User: What chemical problem does this site on a type II toxin-antitoxin system RelE/ParE family toxin pose for a nanobody?

Target: MTKRYRTTREAENDIIRLYLEGYERFGPNQADVYAAGLIAAIEMLAEHPTMVRERRELKPPVRIHRYGSHVIVYMIEDQGIAILRVRYGRENWSGDPLGRRNT

Starting nanobody: QVQLVESVGGLVQPGDSLRLSCAASGPTVSILSRAWFRQVPGKEREFVSHIVFFGYATYADSVEGRFTISRDSAKRTVYLQMNTLAPEDTAAYYCAAKTRGGMFDIAEEAFDSWGQGTLVTVSS

Predicted complex (target, then binder):
């Protein structure tokens, strides 16, 4: 199956961090299920990239999709989507969707 | 450096099943993903299956539905269950691991550790 998404380094680090946090809080089985579900959500977004509106008020403009306790920050590219970040949903991501000011 | 040791392969008949294992040893370092590749003599090595550390698995089209990759994190081991084997599955099978970089990248050059390979022969 041809992969229709890519992940930035920051997004992959976000996924690792959320996995480790879930592992510590809920154990490995729940962390595995949650992370696999996140990838399935990313794949669904790649198949239907415009189902989520672009937030033009954000800088840069991005698309935001909620998965569980997190939000997937992505943008559309020529042949798929780019996963830019996976942010914790309680963070102030609306003011800084890529986390540049908070890192 | 992480070391990978594949189980002994074998000679089987068409339609048989075989299970390979790949145990990791060496420094305590996070392994982001494992993969199986295979090589028929005279041909380039080809992707077979990949599993990310949290269990998300992908397969080459030629083996999907017949092969299953799985892991046992406590043993630092991954397995390849090969069902309904056919002569075209005859190859040297290699385990590979990635400890950094793009965990979803299945390109051969993205893997930083490799086993020595194990021969699986399916008689014709």
């Amino acid at each position: 199956m041809t992969k229709r998404y890519r992940t930035t380094r920051e997004a992959e680090n976000d996924i690792i961090r959320l996995y480790l946090e879930g592992y510590e809080r809920f154990g490995p089985n729940q962390a595995d299920v949650y992370a696999a579900g996140l990838i399935a959500a990313i794949e669904m977004l790649a198949e239907h990239p415009t189902m989520v509106r672009e937030r033009r008020e954000l800088k840069p403009p991005v698309r935001i999709h909620r998965y569980g306790s997190h939000v997937i920050v992505y943008m559309i590219e020529d042949q798929g989507i780019a996963i830019l970040r996976v942010r914790y949903g309680r963070e102030n991501w609306s003011g800084d969707p890529l986390g540049r000011r908070n890192t | 450096q992480v070391q990978l040791v594949e189980s002994v392969g074998g000679l089987v008949q068409p339609g048989d099943s075989l299970r390979l294992s790949c145990a990791a040893s060496g420094p305590t370092v996070s392994i982001l993903s494992r993969a199986w590749f295979r090589q028929v003599p005279g041909k380039e090595r080809e992707f077979v299956s990949h599993i990310v550390f949290f269990g998300y698995a992908t397969y080459a089209d030629s083996v999907e539905g017949r092969f299953t990759i799985s892991r046992d994190s406590a043993k630092r081991t991954v397995y390849l269950q090969m069902n309904t084997l056919a002569p075209e599955d005859t190859a040297a099978y290699y385990c590979a691991a990635k400890t950094r970089g793009g965990m979803f990248d299945i390109a051969e050059e993205a893997f930083d550790s490799w086993g020595q390979g194990t021969l699986v022969t399916v008689s014709s």

Advisor: The binder must cover a greasy, largely helical patch while accommodating the charges around it. With each chain numbered sequentially, its CDR2 residues Phe53, Phe54 and Tyr56 lie across the target's Ile16, Tyr19, Ala35, Ala36 and Ile39. Its CDR3 reaches toward Lys3 and Glu12, and framework Arg71 forms a salt bridge with the target's Asp32. All structures and binding effects here are computed, not measured.

User: The binder's Met103, in CDR3, rests against the target's Glu12, Ile15 and Ile16, with a backbone hydrogen bond to Glu12. Does tryptophan in its place reduce affinity?

Advisor: Yes, predicted affinity falls sharply, and no reliable pose emerges. A rigid double ring probably cannot fit where a slim, flexible chain does.

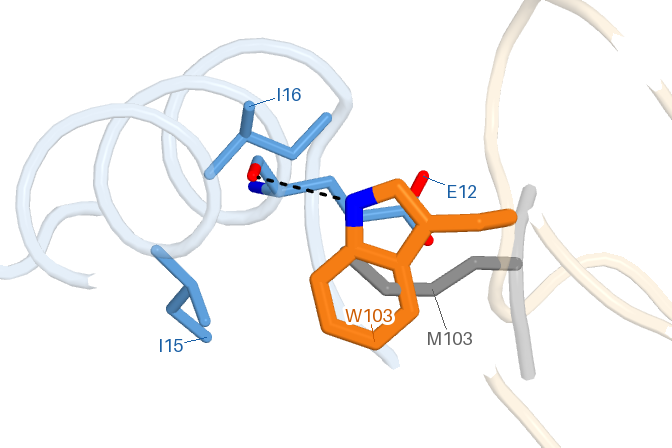
Tryptophan in place of Met103 near Glu12, Ile15 and Ile16, with the old side chain gray, the new orange and target residues blue. Throughout, dashed lines are the polar contacts of just the one model drawn; the text counts only contacts that most of the models share.

User: The binder's Leu32, in CDR1, grazes the target's Ile16. With valine instead, is the mutant tighter or looser?

Advisor: Looser, by prediction. Valine makes no lasting contact, the pose shifts, and the binder's Phe104 leaves the target's Glu12. Leucine may help position the loops.

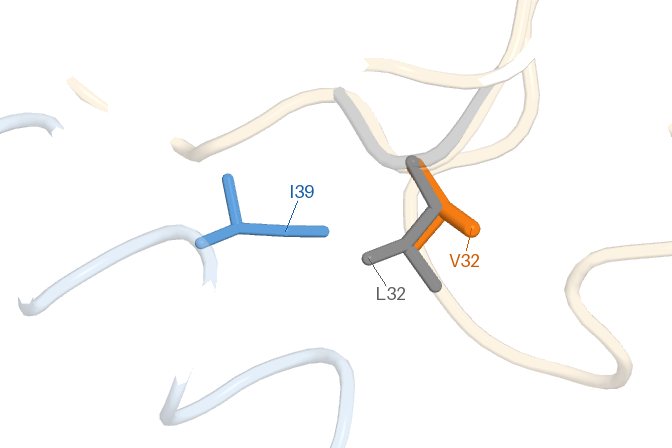
Valine in place of Leu32, with the old binder overlaid on the new pose and the target's Ile39 drawn.

User: Does tyrosine in place of Phe54, which nestles among the target's Tyr19, Ala35, Ala36 and Ile39, improve or worsen binding?

Advisor: It greatly worsens predicted binding, leaving no trustworthy pose. This hydrophobic spot probably offers the added hydroxyl neither room nor a partner.

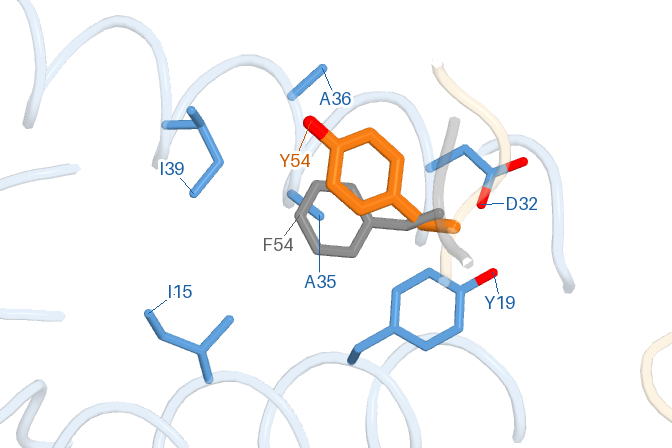
Tyrosine in place of Phe54, with the target's Ile15, Tyr19, Asp32, Ala35, Ala36 and Ile39.

User: Ile106, in CDR3, has no lasting target contact. Would you expect leucine there to help?

Advisor: Yes, it should help, and this mutant becomes the baseline. Leu106 leans on the target's Lys3, and the binder's Gly102 gains a backbone hydrogen bond to Glu12, though Phe104 stops packing on that glutamate. The loop may settle better overall.

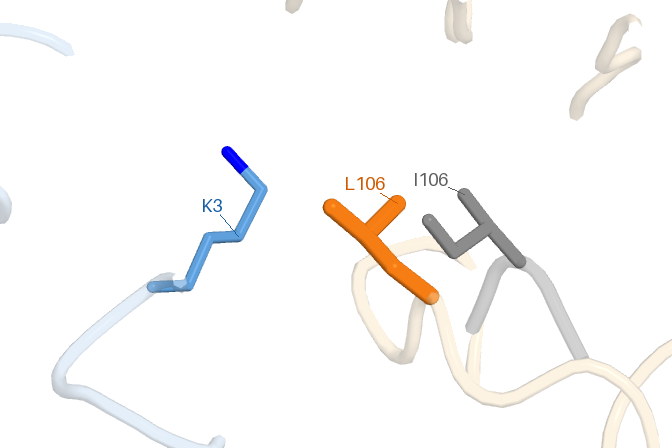
Leucine in place of Ile106, beside the target's Lys3.

User: Phe104 now touches the target's Tyr5, Thr7, Ile15 and Ile39, while neighboring Asp105 has no steady partner. Are leucine at 104 and serine at 105 bad news?

Advisor: No, good news: predicted binding rises, and both join the baseline. Leu104 keeps Tyr5 and Ile39, Ser105 stays off the target, and Leu106 reaches the target's Met1. A smaller hydrophobe may fit better, or losing a negative charge may help, but the credit cannot be divided.

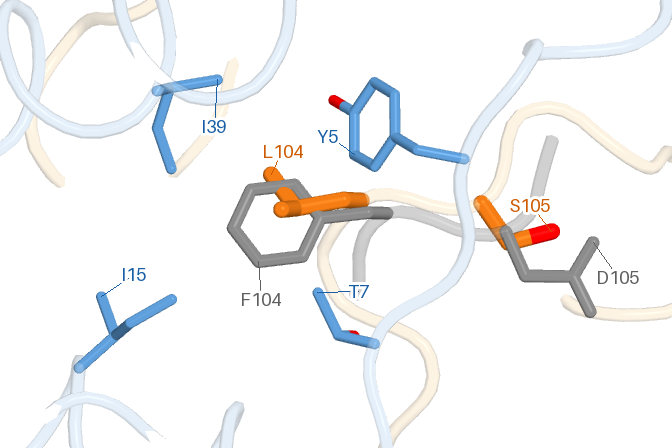
Leucine and serine in place of Phe104 and Asp105, with the target's Tyr5, Thr7, Ile15 and Ile39.

User: Does asparagine in place of Thr28, a CDR1 residue off the interface, reduce affinity?

Advisor: No, predicted affinity stays about level, so threonine remains. Asparagine finds no partner either, and one small polar group seems as good as another.

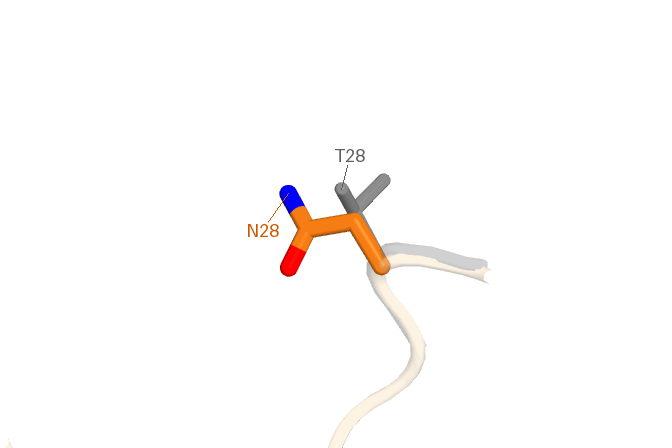
Asparagine in place of Thr28, with no target residue close enough to draw.

User: Lys98, in CDR3, makes no steady target contact. Is the alanine mutant tighter or looser than the baseline?

Advisor: Tighter in the prediction, making it the new baseline. Alanine also stays clear of the target, so contacts do not explain the gain. An effect on loop shape or charge is possible.

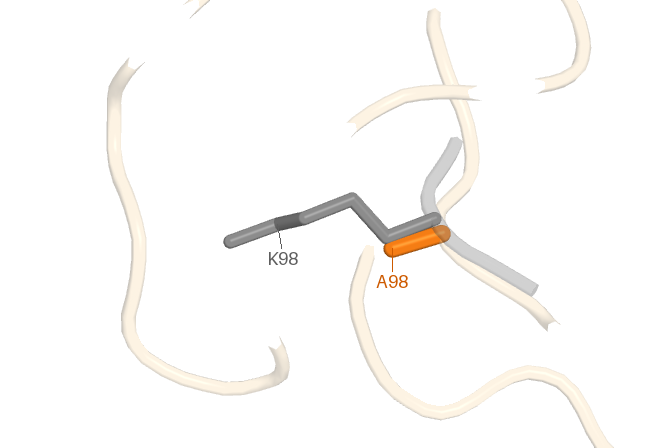
Alanine in place of Lys98, with no target residue close enough to draw.

User: Thr58, in CDR2, brushes the target's Lys3. Leu104 packs against Tyr5 and Ile39, and its backbone hydrogen-bonds to Lys3. Do glutamate at 58 and alanine at 104 improve or worsen binding?

Advisor: They worsen it severely in the model, and no dependable pose forms. Alanine may leave a hydrophobic gap, but the glutamate could also be responsible.

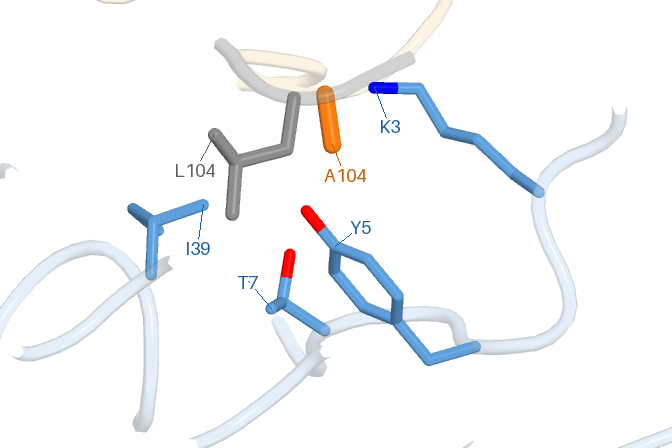
Alanine in place of Leu104 in the double mutant, with the target's Lys3, Tyr5, Thr7 and Ile39.

User: Would you expect glycine in place of that same Leu104, on its own, to help?

Advisor: No, it should hinder engagement badly. Glycine only skims Lys3 and Tyr5, losing Ile39 and the hydrogen bond. The binder's Phe53 gains Ile16, but Phe54 loses Asp32 and Met103 loses Ile15. Position 104 apparently needs hydrophobic bulk, and glycine may also loosen the loop.

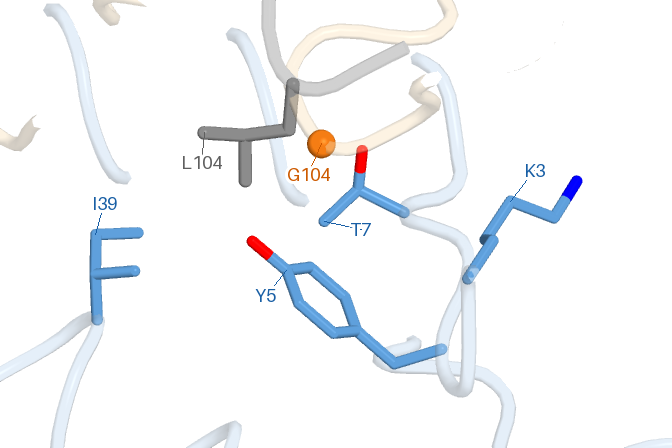
Glycine in place of Leu104, with the target's Lys3, Tyr5, Thr7 and Ile39.

User: In the baseline, Leu106 rests on the target's Lys3. Is going back to isoleucine bad news?

Advisor: No, the predicted news is neutral, and leucine stays. Ile106 and the binder's Thr58 both touch the target's Met1 and Lys3. Leucine's earlier advantage may depend on the surrounding loop, which has since changed.

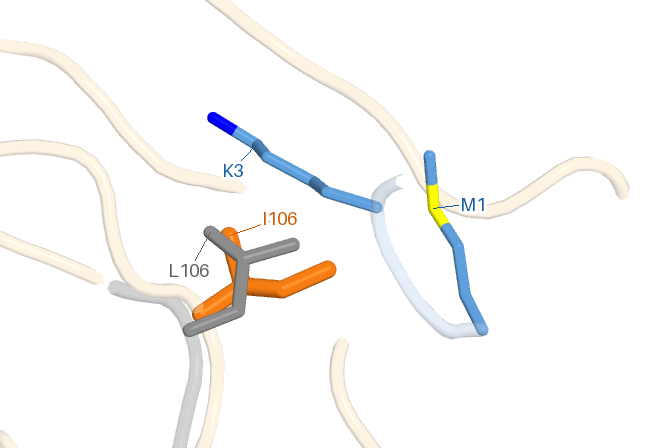
Isoleucine in place of Leu106, with the target's Met1 and Lys3.

User: Does phenylalanine in place of Leu106, against that same lysine, reduce affinity?

Advisor: No, computed affinity hardly moves. The ring covers Met1 as well as Lys3, suggesting an open edge that accepts bulk without rewarding it.

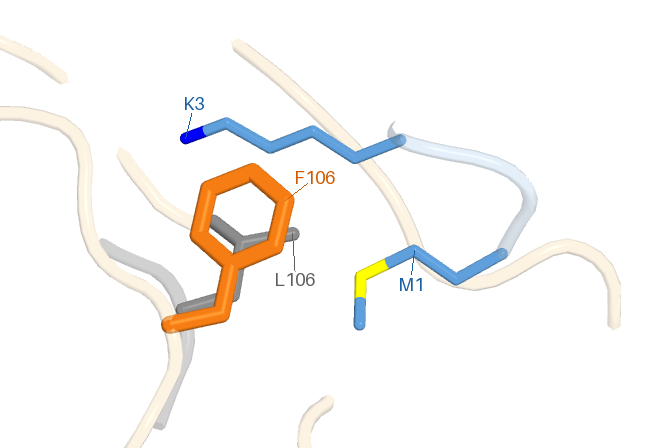
Phenylalanine in place of Leu106, with the target's Met1 and Lys3.

User: Phe53 lies against the target's Tyr19. Is the leucine mutant tighter or looser?

Advisor: Looser, the model says. Leucine still touches Tyr19, and the binder's Met103 picks up Ile16, but a flat aromatic ring probably suits the tyrosine better.

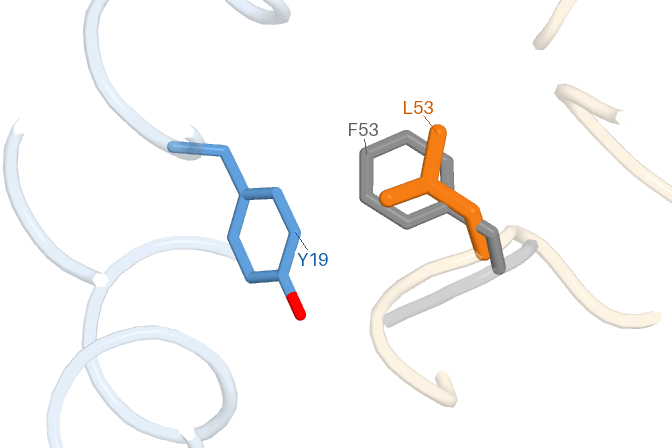
Leucine in place of Phe53, beside the target's Tyr19.

User: Tyr59, in CDR2, just grazes the target's Met1. Does phenylalanine there improve or worsen binding?

Advisor: Neither, it looks neutral in the prediction, so tyrosine stays. The faint contact persists, and the binder's Met103 touches Ile16. The hydroxyl seems to contribute little.

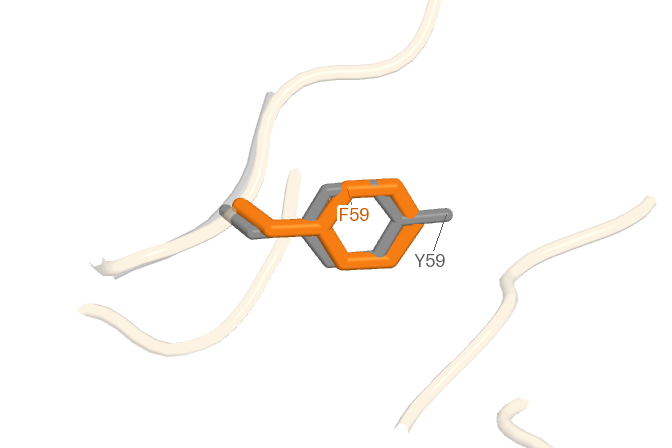
Phenylalanine in place of Tyr59, with no target residue close enough to draw.

User: The binder's Leu32 brushes the target's Glu12 and Ile16, and Gly101 in CDR3 brushes Glu12. Would you expect proline at 32 with leucine at 101 to help?

Advisor: No, they should hinder engagement. Neither new residue holds a target contact, although Met103 gains Ile16. Adding proline and removing glycine both restrict the backbone, so either could distort a loop.

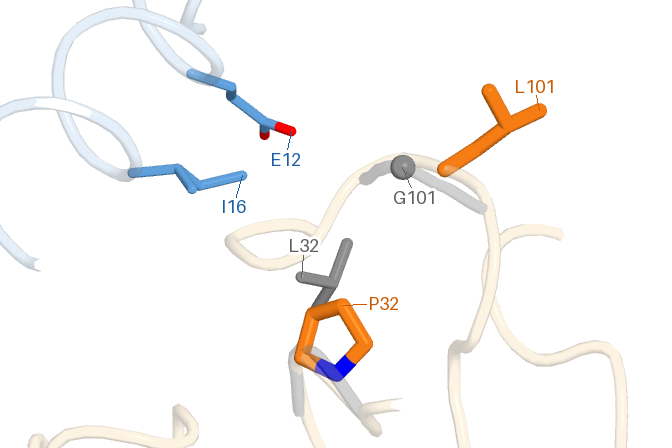
Leucine and proline in place of Gly101 and Leu32, with the target's Glu12 and Ile16.

User: Tyr56 covers the target's Ala36, Ile39, Ala40 and Glu43, hydrogen-bonding to that glutamate. Is phenylalanine there bad news?

Advisor: No, predicted binding is about unchanged, and the baseline stands. The hydrogen bond disappears but the ring keeps its packing, which likely matters more. Water may satisfy the glutamate equally well.

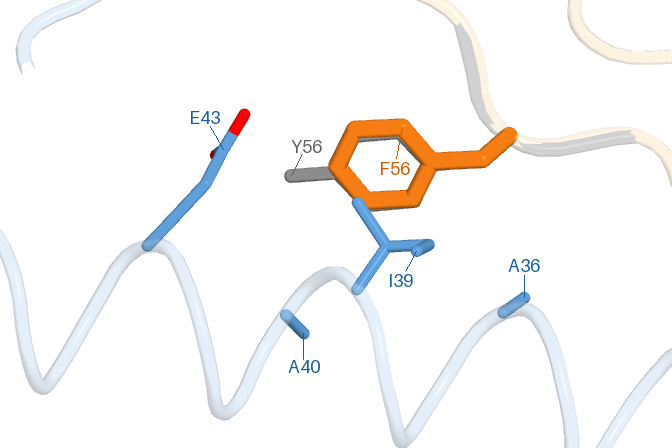
Phenylalanine in place of Tyr56, with the target's Ala36, Ile39, Ala40 and Glu43.

User: Does valine in place of Leu106, which leans on the target's Lys3, reduce affinity?

Advisor: No, modeled affinity stays much as it is. Valine still reaches Lys3, so a short hydrophobe seems sufficient in this loop.

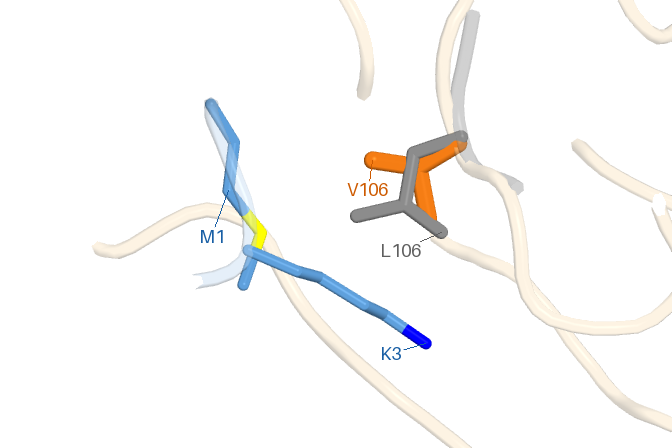
Valine in place of Leu106, with the target's Met1 and Lys3.

User: With glutamate in place of Tyr59, at the fringe by the target's Met1, is the mutant tighter or looser?

Advisor: Neither, predicted affinity roughly matches the baseline. Glutamate also just grazes Met1, and its charge can probably stay in water.

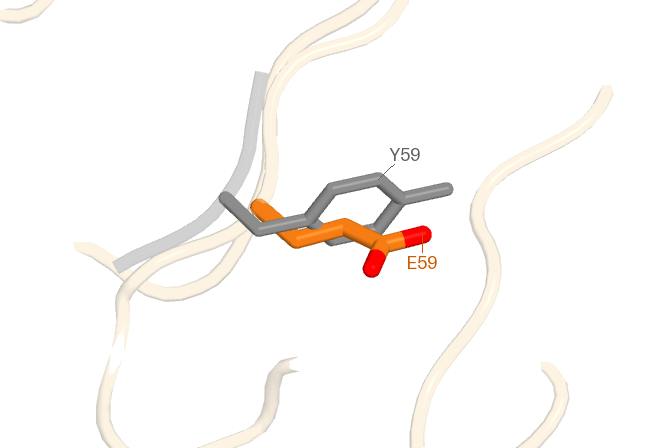
Glutamate in place of Tyr59, with no target residue close enough to draw.

User: Which design comes out best?

Advisor: The one carrying Ala98, Leu104, Ser105 and Leu106. It is predicted to bind far better than the start, with a confidently modeled interface.

Final nanobody: QVQLVESVGGLVQPGDSLRLSCAASGPTVSILSRAWFRQVPGKEREFVSHIVFFGYATYADSVEGRFTISRDSAKRTVYLQMNTLAPEDTAAYYCAAATRGGMLSLAEEAFDSWGQGTLVTVSS

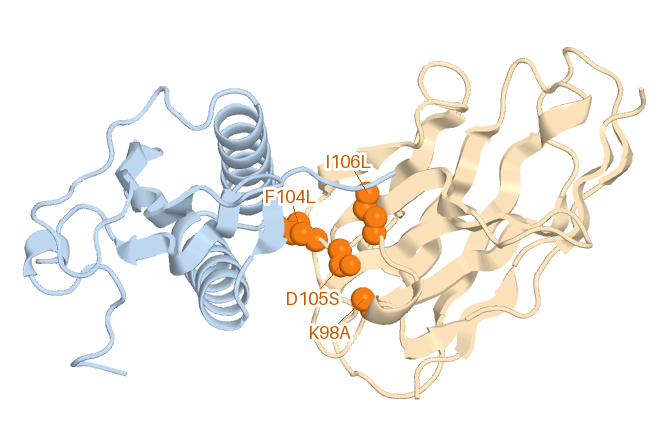
The final complex, with the target pale blue, the binder pale orange and side chains that differ from the start as orange spheres.

User: So what does this target want from a binder?

Advisor: The predictions favor well-fitted hydrophobic side chains. In CDR2, that means an aromatic ring at 53 against the target's Tyr19, phenylalanine at 54 among Tyr19, Ala35, Ala36 and Ile39, and tyrosine or phenylalanine at 56 reaching toward Ala40 and Glu43. In CDR3, it means slender Met103 against Ile15 and Leu104 against Tyr5 and Ile39.

Backbone hydrogen bonds to the target's Glu12 and Lys3 complete the interface, along with the untested salt bridge from Arg71 to Asp32. Alanine is favored over lysine at 98, while 28 and 59 tolerate the changes tried and 106 accepts several hydrophobes. The predictions argue against tryptophan at 103, a hydroxyl at 54, stripping the side chain from 104, and shortening Leu32 or replacing Phe53 with leucine.